# Recognizing the surface loops of 5-oxoprolinase subunit A

A methionine in a surface loop marks this site on bacterial 5-oxoprolinase subunit A. Arginines and a phenylalanine share its loop, and a neighboring loop adds a patch of aromatic rings. An 87-residue helical minibinder was varied against this surface, with each variant compared with the working design, the best one up to that point. All structures and binding outcomes described here were computed, and none was measured.

Target sequence: MRIDINADLGEGFGPYSIADDEALMPLITSANIACGYHAGDPVIMDRTVRLAQENGVDLGAHVSFPDRMGFGRRVIQMDATEIEKHVLYQLGALDAFARVTGQRIRHVNPHGALGNLASADAKTAEALVTAVRQFDPEIRFLVLPGSALEEAANAAGLSCWRLFLADRAYAKDGQLAPRALPGAVIKDEAAVLARLLKLLRDGVVVTIDGETIDMPVHSILVHSDTPGAAALAHAIRKALDDVGAAIVPLSKQA

Starting binder sequence: SSREEFLEPLKKVDPELYEEMVEVIEVYEEEGDDLSISLDMFVHLFQRKHGYEIDPSVREVLKAFLKYAKESGLGSKQVIEYLEKIL

The predicted pose of the binder on its target:
Amino acid sequence: MRIDINADLGEGFGPYSIADDEALMPLITSANIACGYHAGDPVIMDRTVRLAQENGVDLGAHVSFPDRMGFGRRVIQMDATEIEKHVLYQLGALDAFARVTGQRIRHVNPHGALGNLASADAKTAEALVTAVRQFDPEIRFLVLPGSALEEAANAAGLSCWRLFLADRAYAKDGQLAPRALPGAVIKDEAAVLARLLKLLRDGVVVTIDGETIDMPVHSILVHSDTPGAAALAHAIRKALDDVGAAIVPLSKQA
Amino acid sequence: SSREEFLEPLKKVDPELYEEMVEVIEVYEEEGDDLSISLDMFVHLFQRKHGYEIDPSVREVLKAFLKYAKESGLGSKQVIEYLEKIL
């Protein structure tokens, strides 16, 4: 079995950061790198891209609305063309640093409000797909299964990688259970690892109602802004090694 | 409140950033998210735009912000320590 571990990185600005990118980069295989809109700046982007190269980590563009103050969590009203151009701009910004180091952007994973809209709204999803297809049709989307973004990418002949959140409960329809439900957010590390091991061995997840569903996935997210993120990443790697899974970047999933 | 004590002088110095900050606070309060990253971003953006060493009204905003952040338990340790050093 081949599996990826991903995290959001490069999410600082000037002297400020929200995660320890140097500690996390050796523990992951794909990075969702901030492109200067919600977070990141040219110096941070250059450093993050080089750190990924040093650790054999794939580059992903973590694109957002141009909402620095709100960390990309506010919706900014745009038509589809505006969304396309803002996504293309951010891809170009990250690509400049990728090109200087001989790397390529391998995936796109939208951040915050843009990500929420792309998952729920077909017009937003199509705008992202249009921008990425124009830029490089070999780039794939790292998405929640069943999202509008997955549907739009597939309809345009592009491919997706499916993201798994081991610390969130799922519903029987394969969607994430609403965060407000008791048990929807799983904080116990042993429970997180047990869910991950069941997924890796049996290809299934036990839902919040106790039902068993198939869950085909390519990548496991580690939340970089959570205390103990590095410790959890180490535990995930050990669990994967124990079941004989190969931990490889998304670009090497075949 | 320390929130109002921060927002009032901010409104006088930078009404545009004031309106952004009000909106950001409201979104985070409704969603239950950690406001700390937006508070850190505020400090950086505000100082880059206004500078603090030349204008007492700018310094007043940063002092009021520091009080708000500390009383609310928000803002990163890095930003709090930085402001305590320069103010």

## Helix 2 and the target's Arg74

The first variant, E20M with V24T, was predicted to bind much more weakly than the starting design. In the binder's helix 2, Glu20 had formed a salt bridge with the target's Arg74, while Val24 lay against the target's Met69, Gly70 and Arg74. The mutations removed a complementary charge and put a hydroxyl into a largely nonpolar contact. Either could have been costly, but the variant had no reliable pose to inspect.

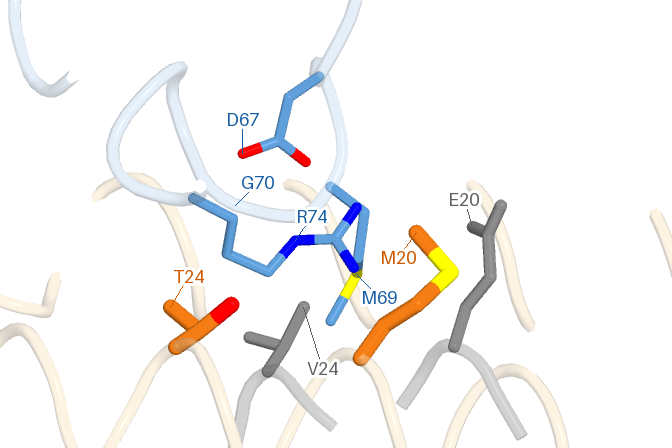
V24T and E20M near the target's Asp67, Met69, Gly70 and Arg74, with old side chains gray, new ones orange and target residues blue. The close-ups each come from a single predicted structure, whose polar contacts are dashed; a bond that most other predictions lack is treated as absent in the text.

With E23L and V79E, predicted affinity was far lower. The binder's Glu23 had rested against the target's Arg74 and paired with its charge, and Val79, in helix 5, had touched the target's Tyr16. Leucine offered the arginine no polar partner, and glutamate brought a charge to a hydrophobic contact. The complex could not be modelled with confidence, so both explanations remained inferences.

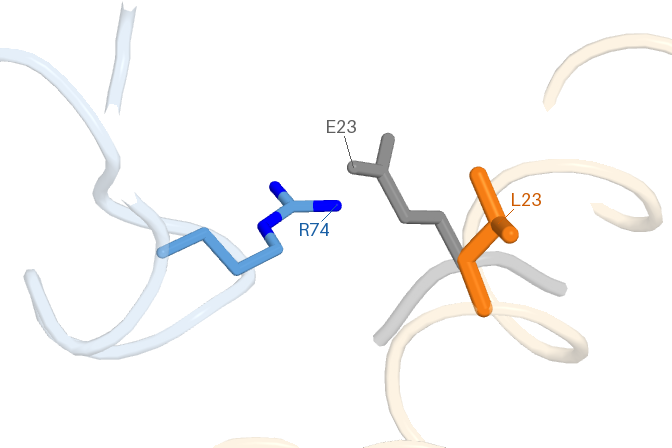
E23L beside the target's Arg74.

## Helix 3 and the target's hydrophobic side chains

The combination of F42Y and L45I was predicted to bind more weakly. In the binder's helix 3, Phe42 had contacted the target's Met69, and Leu45 had lain against the target's Phe13 and Arg68. An added hydroxyl and a shifted branch point are modest changes, yet the binder's placement became uncertain, suggesting that shape or polarity mattered at one or both positions.

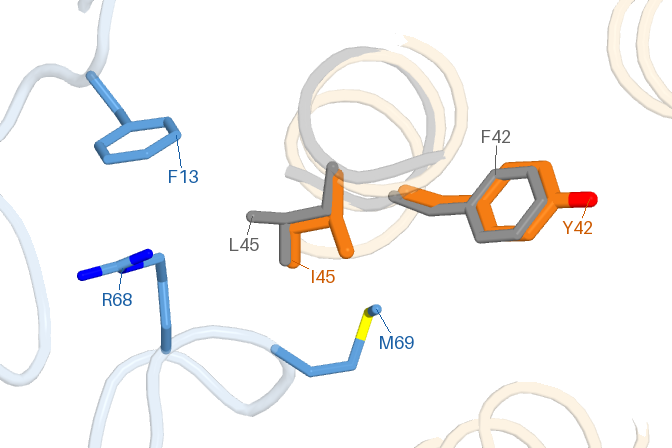
L45I and F42Y laid onto the working design's pose, near the target's Phe13, Arg68 and Met69.

I37T with F42H gave a much lower predicted affinity. The binder's Ile37 had nestled against the target's Ile18 and Phe71. Threonine is smaller and more polar, as is histidine relative to the binder's Phe42. No dependable pose emerged, though a loss of hydrophobic surface was a plausible cause.

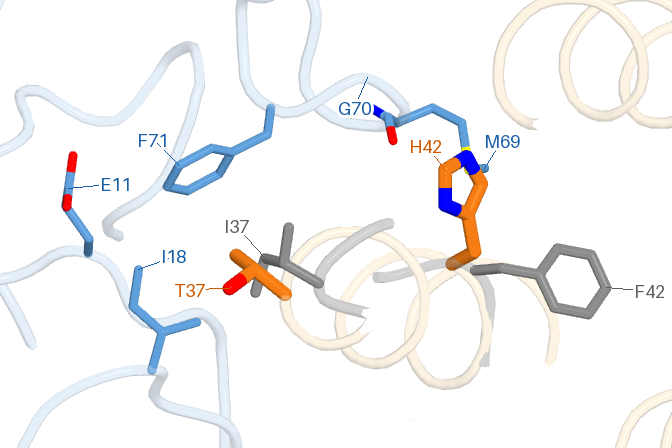
I37T and F42H laid onto the working design's pose, near the target's Ile18, Met69, Gly70 and Phe71.

## Along the target's loop from Met69 to Arg74

The variant carrying Y28E and F42M was predicted to bind far more weakly. The binder's Tyr28 had leaned on the target's Arg73 and made a hydrogen bond to the backbone of the target's Gly70. Glutamate might pair with an arginine, but it lacks a ring's broad face, and methionine likewise removed the ring that had met the target's Met69. Without a trustworthy pose, the two losses could not be weighed.

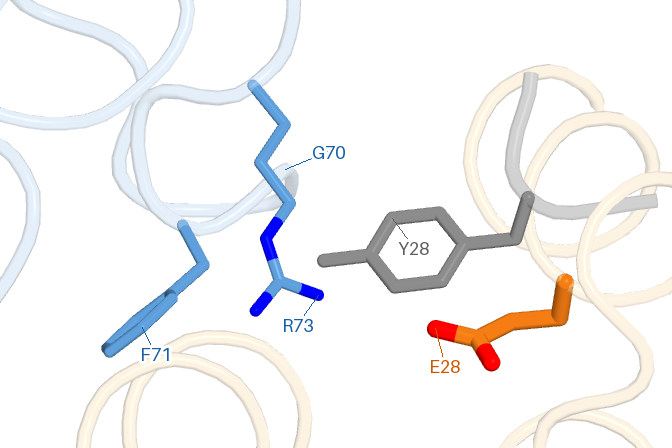
Y28E laid onto the working design's pose, near the target's Gly70, Phe71 and Arg73.

Predicted affinity was also much lower for L17I with V24A. The binder's Leu17 and Val24 had both touched the target's Met69. Isoleucine branches closer to the backbone than leucine, and alanine is smaller than valine, so the pair may have left that methionine poorly covered. The model gave no firm placement to confirm this.

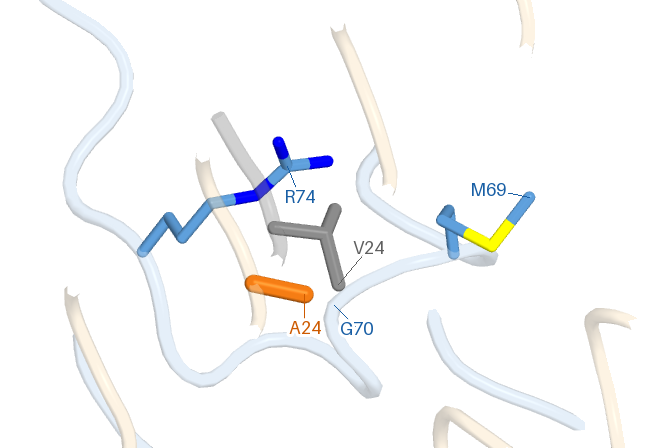
V24A near the target's Met69, Gly70 and Arg74.

V24Y together with D40W was predicted to bind much more weakly. Tyrosine needed far more room than the binder's Val24 had occupied against the target's loop, and tryptophan added bulk at the binder's Asp40, which had made no consistent target contact. Crowding was a possible cause, although the new contacts could not be established.

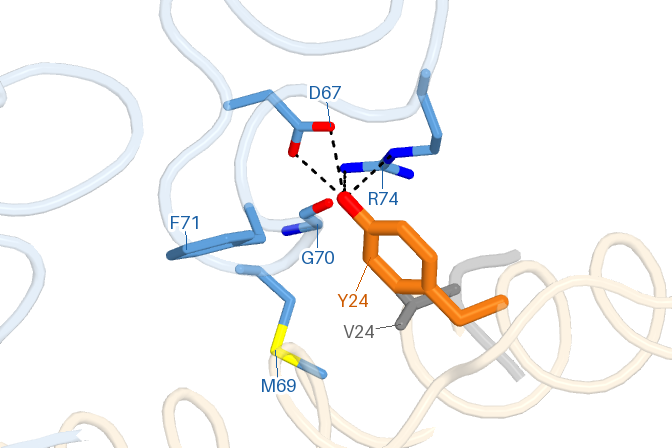
V24Y near the target's Met69, Gly70, Phe71 and Arg74.

For E20Y with V79M, predicted affinity was far lower. Tyrosine gave up the salt bridge from the binder's Glu20 to the target's Arg74, while methionine lengthened the binder side chain facing the target's Tyr16. Rings can stack on arginine, but no convincing pose appeared to show such compensation.

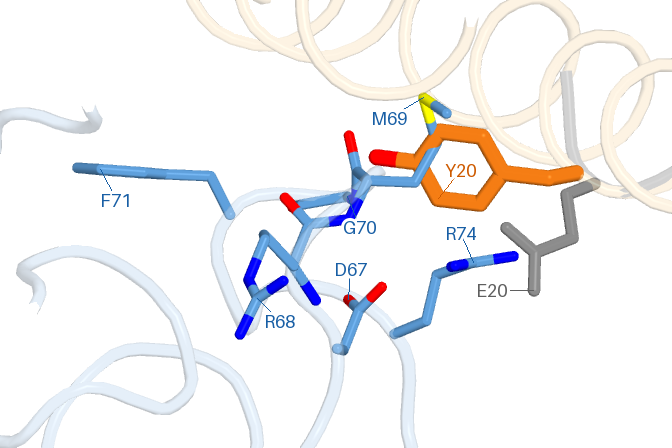
E20Y laid onto the working design's pose, near the target's Asp67, Met69 and Arg74.

E20K and F42R produced a variant predicted to bind much more weakly. Lysine reversed the charge facing the target's Arg74, and arginine replaced the binder's nonpolar contact with the target's Met69. Its pose was unresolved, but added positive charge would be expected to suit this arginine-rich loop poorly.

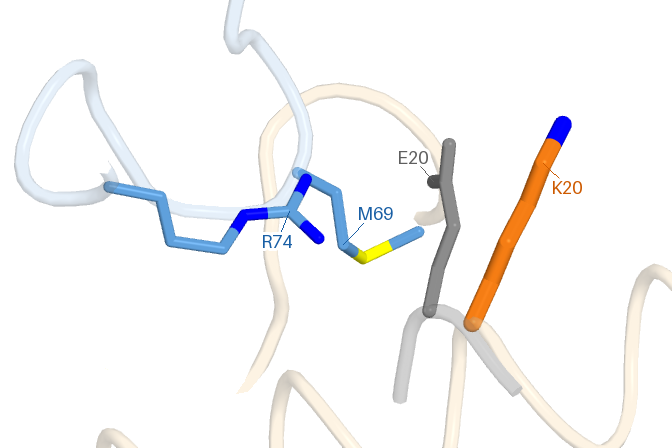
E20K laid onto the working design's pose, near the target's Met69 and Arg74.

When E20K was paired with F42L, predicted affinity was again far below that of the working design, still the starting sequence. Keeping binder position 42 hydrophobic did not restore a credible pose. Suspicion fell on the charge reversal opposite the target's Arg74, although leucine also removed a ring and neither mutation was tested alone.

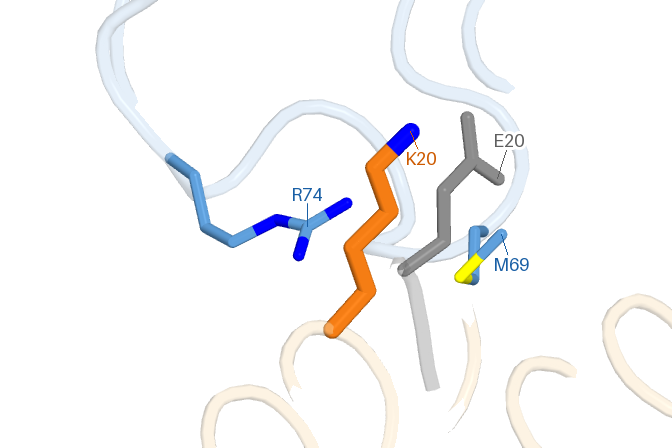
E20K beside the target's Met69 and Arg74.

## The target's Phe13, Pro15 and Tyr16

The single mutation H44F was predicted to bind more tightly and was carried forward into the working design. Like the histidine before it, the binder's Phe44 lay against the target's Phe13, Pro15 and Tyr16. A larger, nonpolar ring probably matched these cyclic side chains better and cost less to withdraw from water. Nearby, the binder's Asp40 and Met41 came into contact with the target's Tyr16, and Asp40 also formed a hydrogen bond to it.

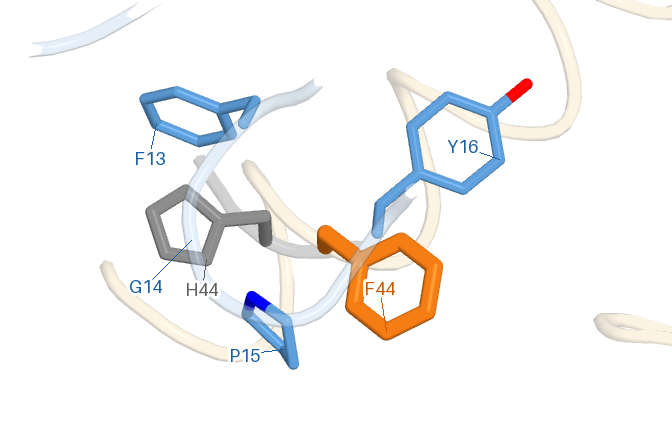
H44F against the target's Phe13, Gly14, Pro15 and Tyr16.

## Side chains and backbone around the target's Met69

Adding L17M and E23N gave a much higher predicted affinity, and both mutations joined the working design. The binder's Leu17 had only grazed the target's Met69 in the preceding model, whereas the longer, flexible Met17 settled against it. The binder's Asn23 replaced a salt bridge to the target's Arg74 with a hydrogen bond, showing that a neutral polar group could serve there. Meanwhile, the binder's Phe42 lost contact with the target's Met69. Closer packing by Met17 may have helped, but the gain belonged to the pair.

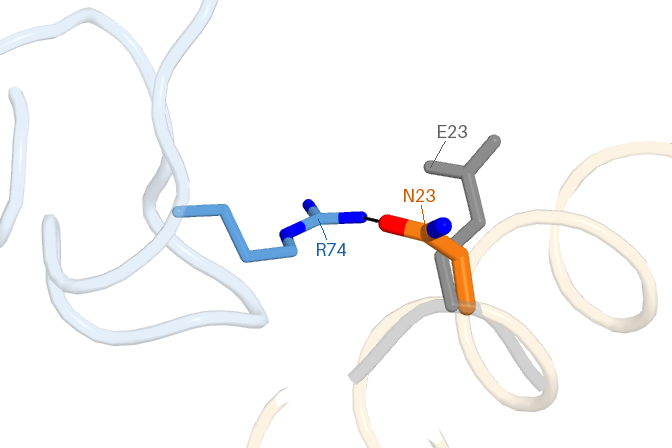
E23N beside the target's Arg74.

S38N was predicted to bind more weakly. Serine and asparagine at this binder position both made a hydrogen bond to the backbone of the target's Met69. However, the binder's Met21 lost contact with that methionine while Phe42 regained it. The larger amide may have preserved the bond at the expense of the surrounding fit.

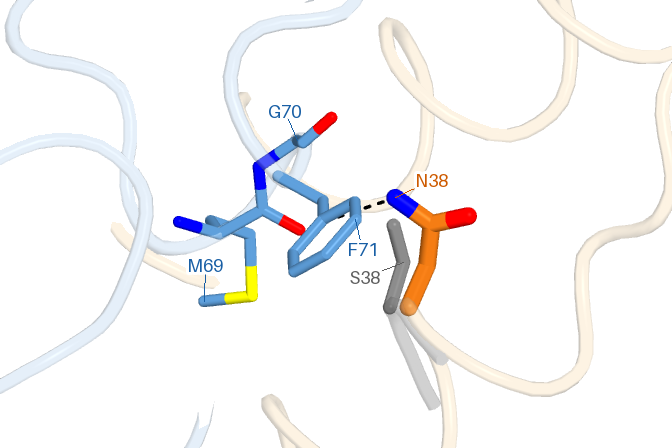
S38N near the target's Met69, Gly70 and Phe71.

With V24F and V27W, predicted affinity was much lower. The binder's Val24 had touched the target's Met69 and Arg74, whereas Phe24 met Gly70 and Arg74. The binder's Trp27 kept valine's contact with the target's Arg74 and also reached Arg73. Elsewhere, the binder's Phe42 returned to the target's Met69, but Met17 came away from it, and the hydrogen bonds from binder Asn23 to target Arg74 and from binder Tyr28 to target Gly70 disappeared. The bulky rings appeared to have disturbed the seating of helix 2.

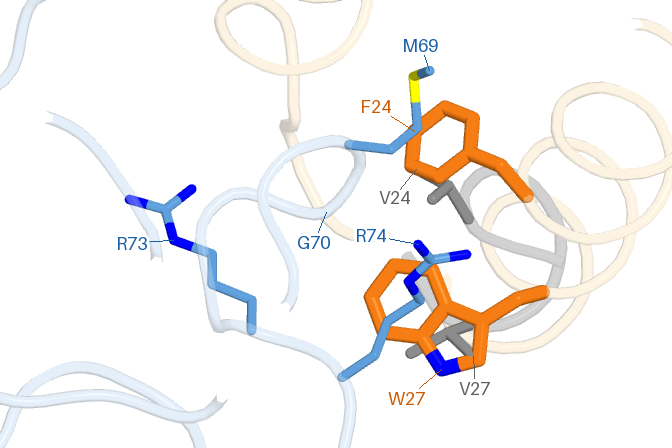
V24F and V27W near the target's Met69, Gly70, Arg73 and Arg74.

Y28F with Q47L was predicted to bind more tightly, and both mutations were kept. The binder's Phe28 still rested on the target's Gly70 and Arg73, although the hydrogen bond to the Gly70 backbone was gone. The ring therefore seemed more important than its hydroxyl. Binder position 47 made no lasting target contact as either glutamine or leucine, and the binder's Met41 lost a contact with the target's Ala39. These contacts did not explain the gain, which could not be assigned to either mutation.

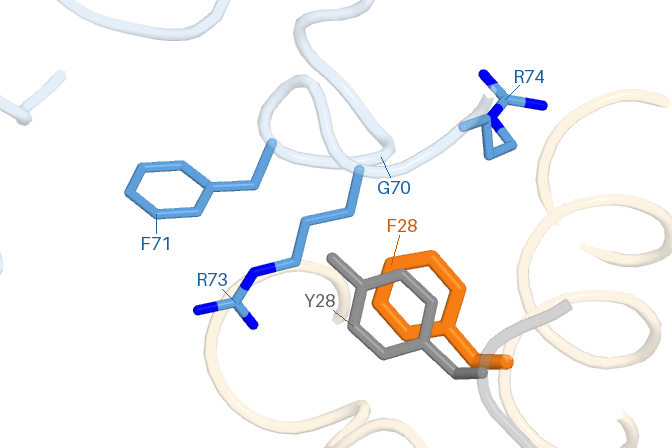
Y28F near the target's Gly70, Phe71, Arg73 and Arg74.

## The assembled interface

The best design carried L17M, E23N, Y28F, H44F and Q47L. It had a confidently modelled interface and was predicted to bind much more tightly than the starting design.

Final binder sequence: SSREEFLEPLKKVDPEMYEEMVNVIEVFEEEGDDLSISLDMFVFLFLRKHGYEIDPSVREVLKAFLKYAKESGLGSKQVIEYLEKIL

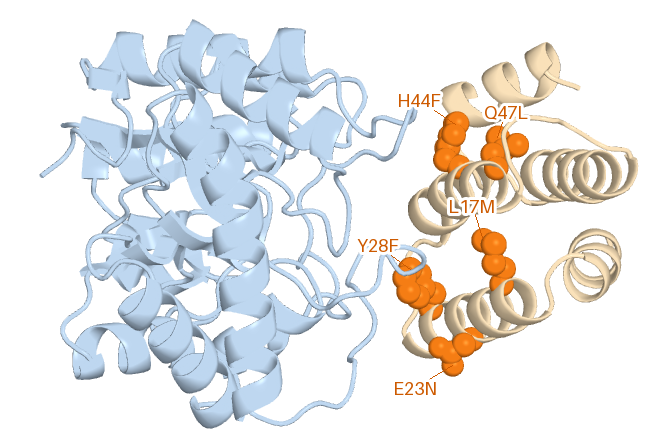
The final complex, with the target pale blue, the binder pale orange and side chains that differ from the start shown as orange spheres.

## What the site asks of a binder

The predictions favor hydrophobic cover for the target's Met69, supplied by the binder's Met17, Met21, Val24 and Leu45, with a small Ser38 bonding to its backbone. At the target's aromatic patch they favor a nonpolar ring at binder position 44, the only gain traced to a single mutation. The binder's Met41, Leu45 and Arg48 also met the target's Phe13, its Asp40, Gln78 and Val79 met Tyr16, and its Ile37 covered Ile18 and Phe71.

Opposite the target's Arg74, the favored binder had an acid at position 20, a polar partner at 23 and a compact valine at 27. A ring at binder position 28 lay on the target's Arg73 and needed no hydroxyl.

The predictions argue against a larger amide at binder position 38. More tentatively, since these mutations came in pairs, they discourage positive charge at 20, bulky rings at 24 and 27, a smaller or polar residue at 24 or 37, and replacement of Phe42 or Val79.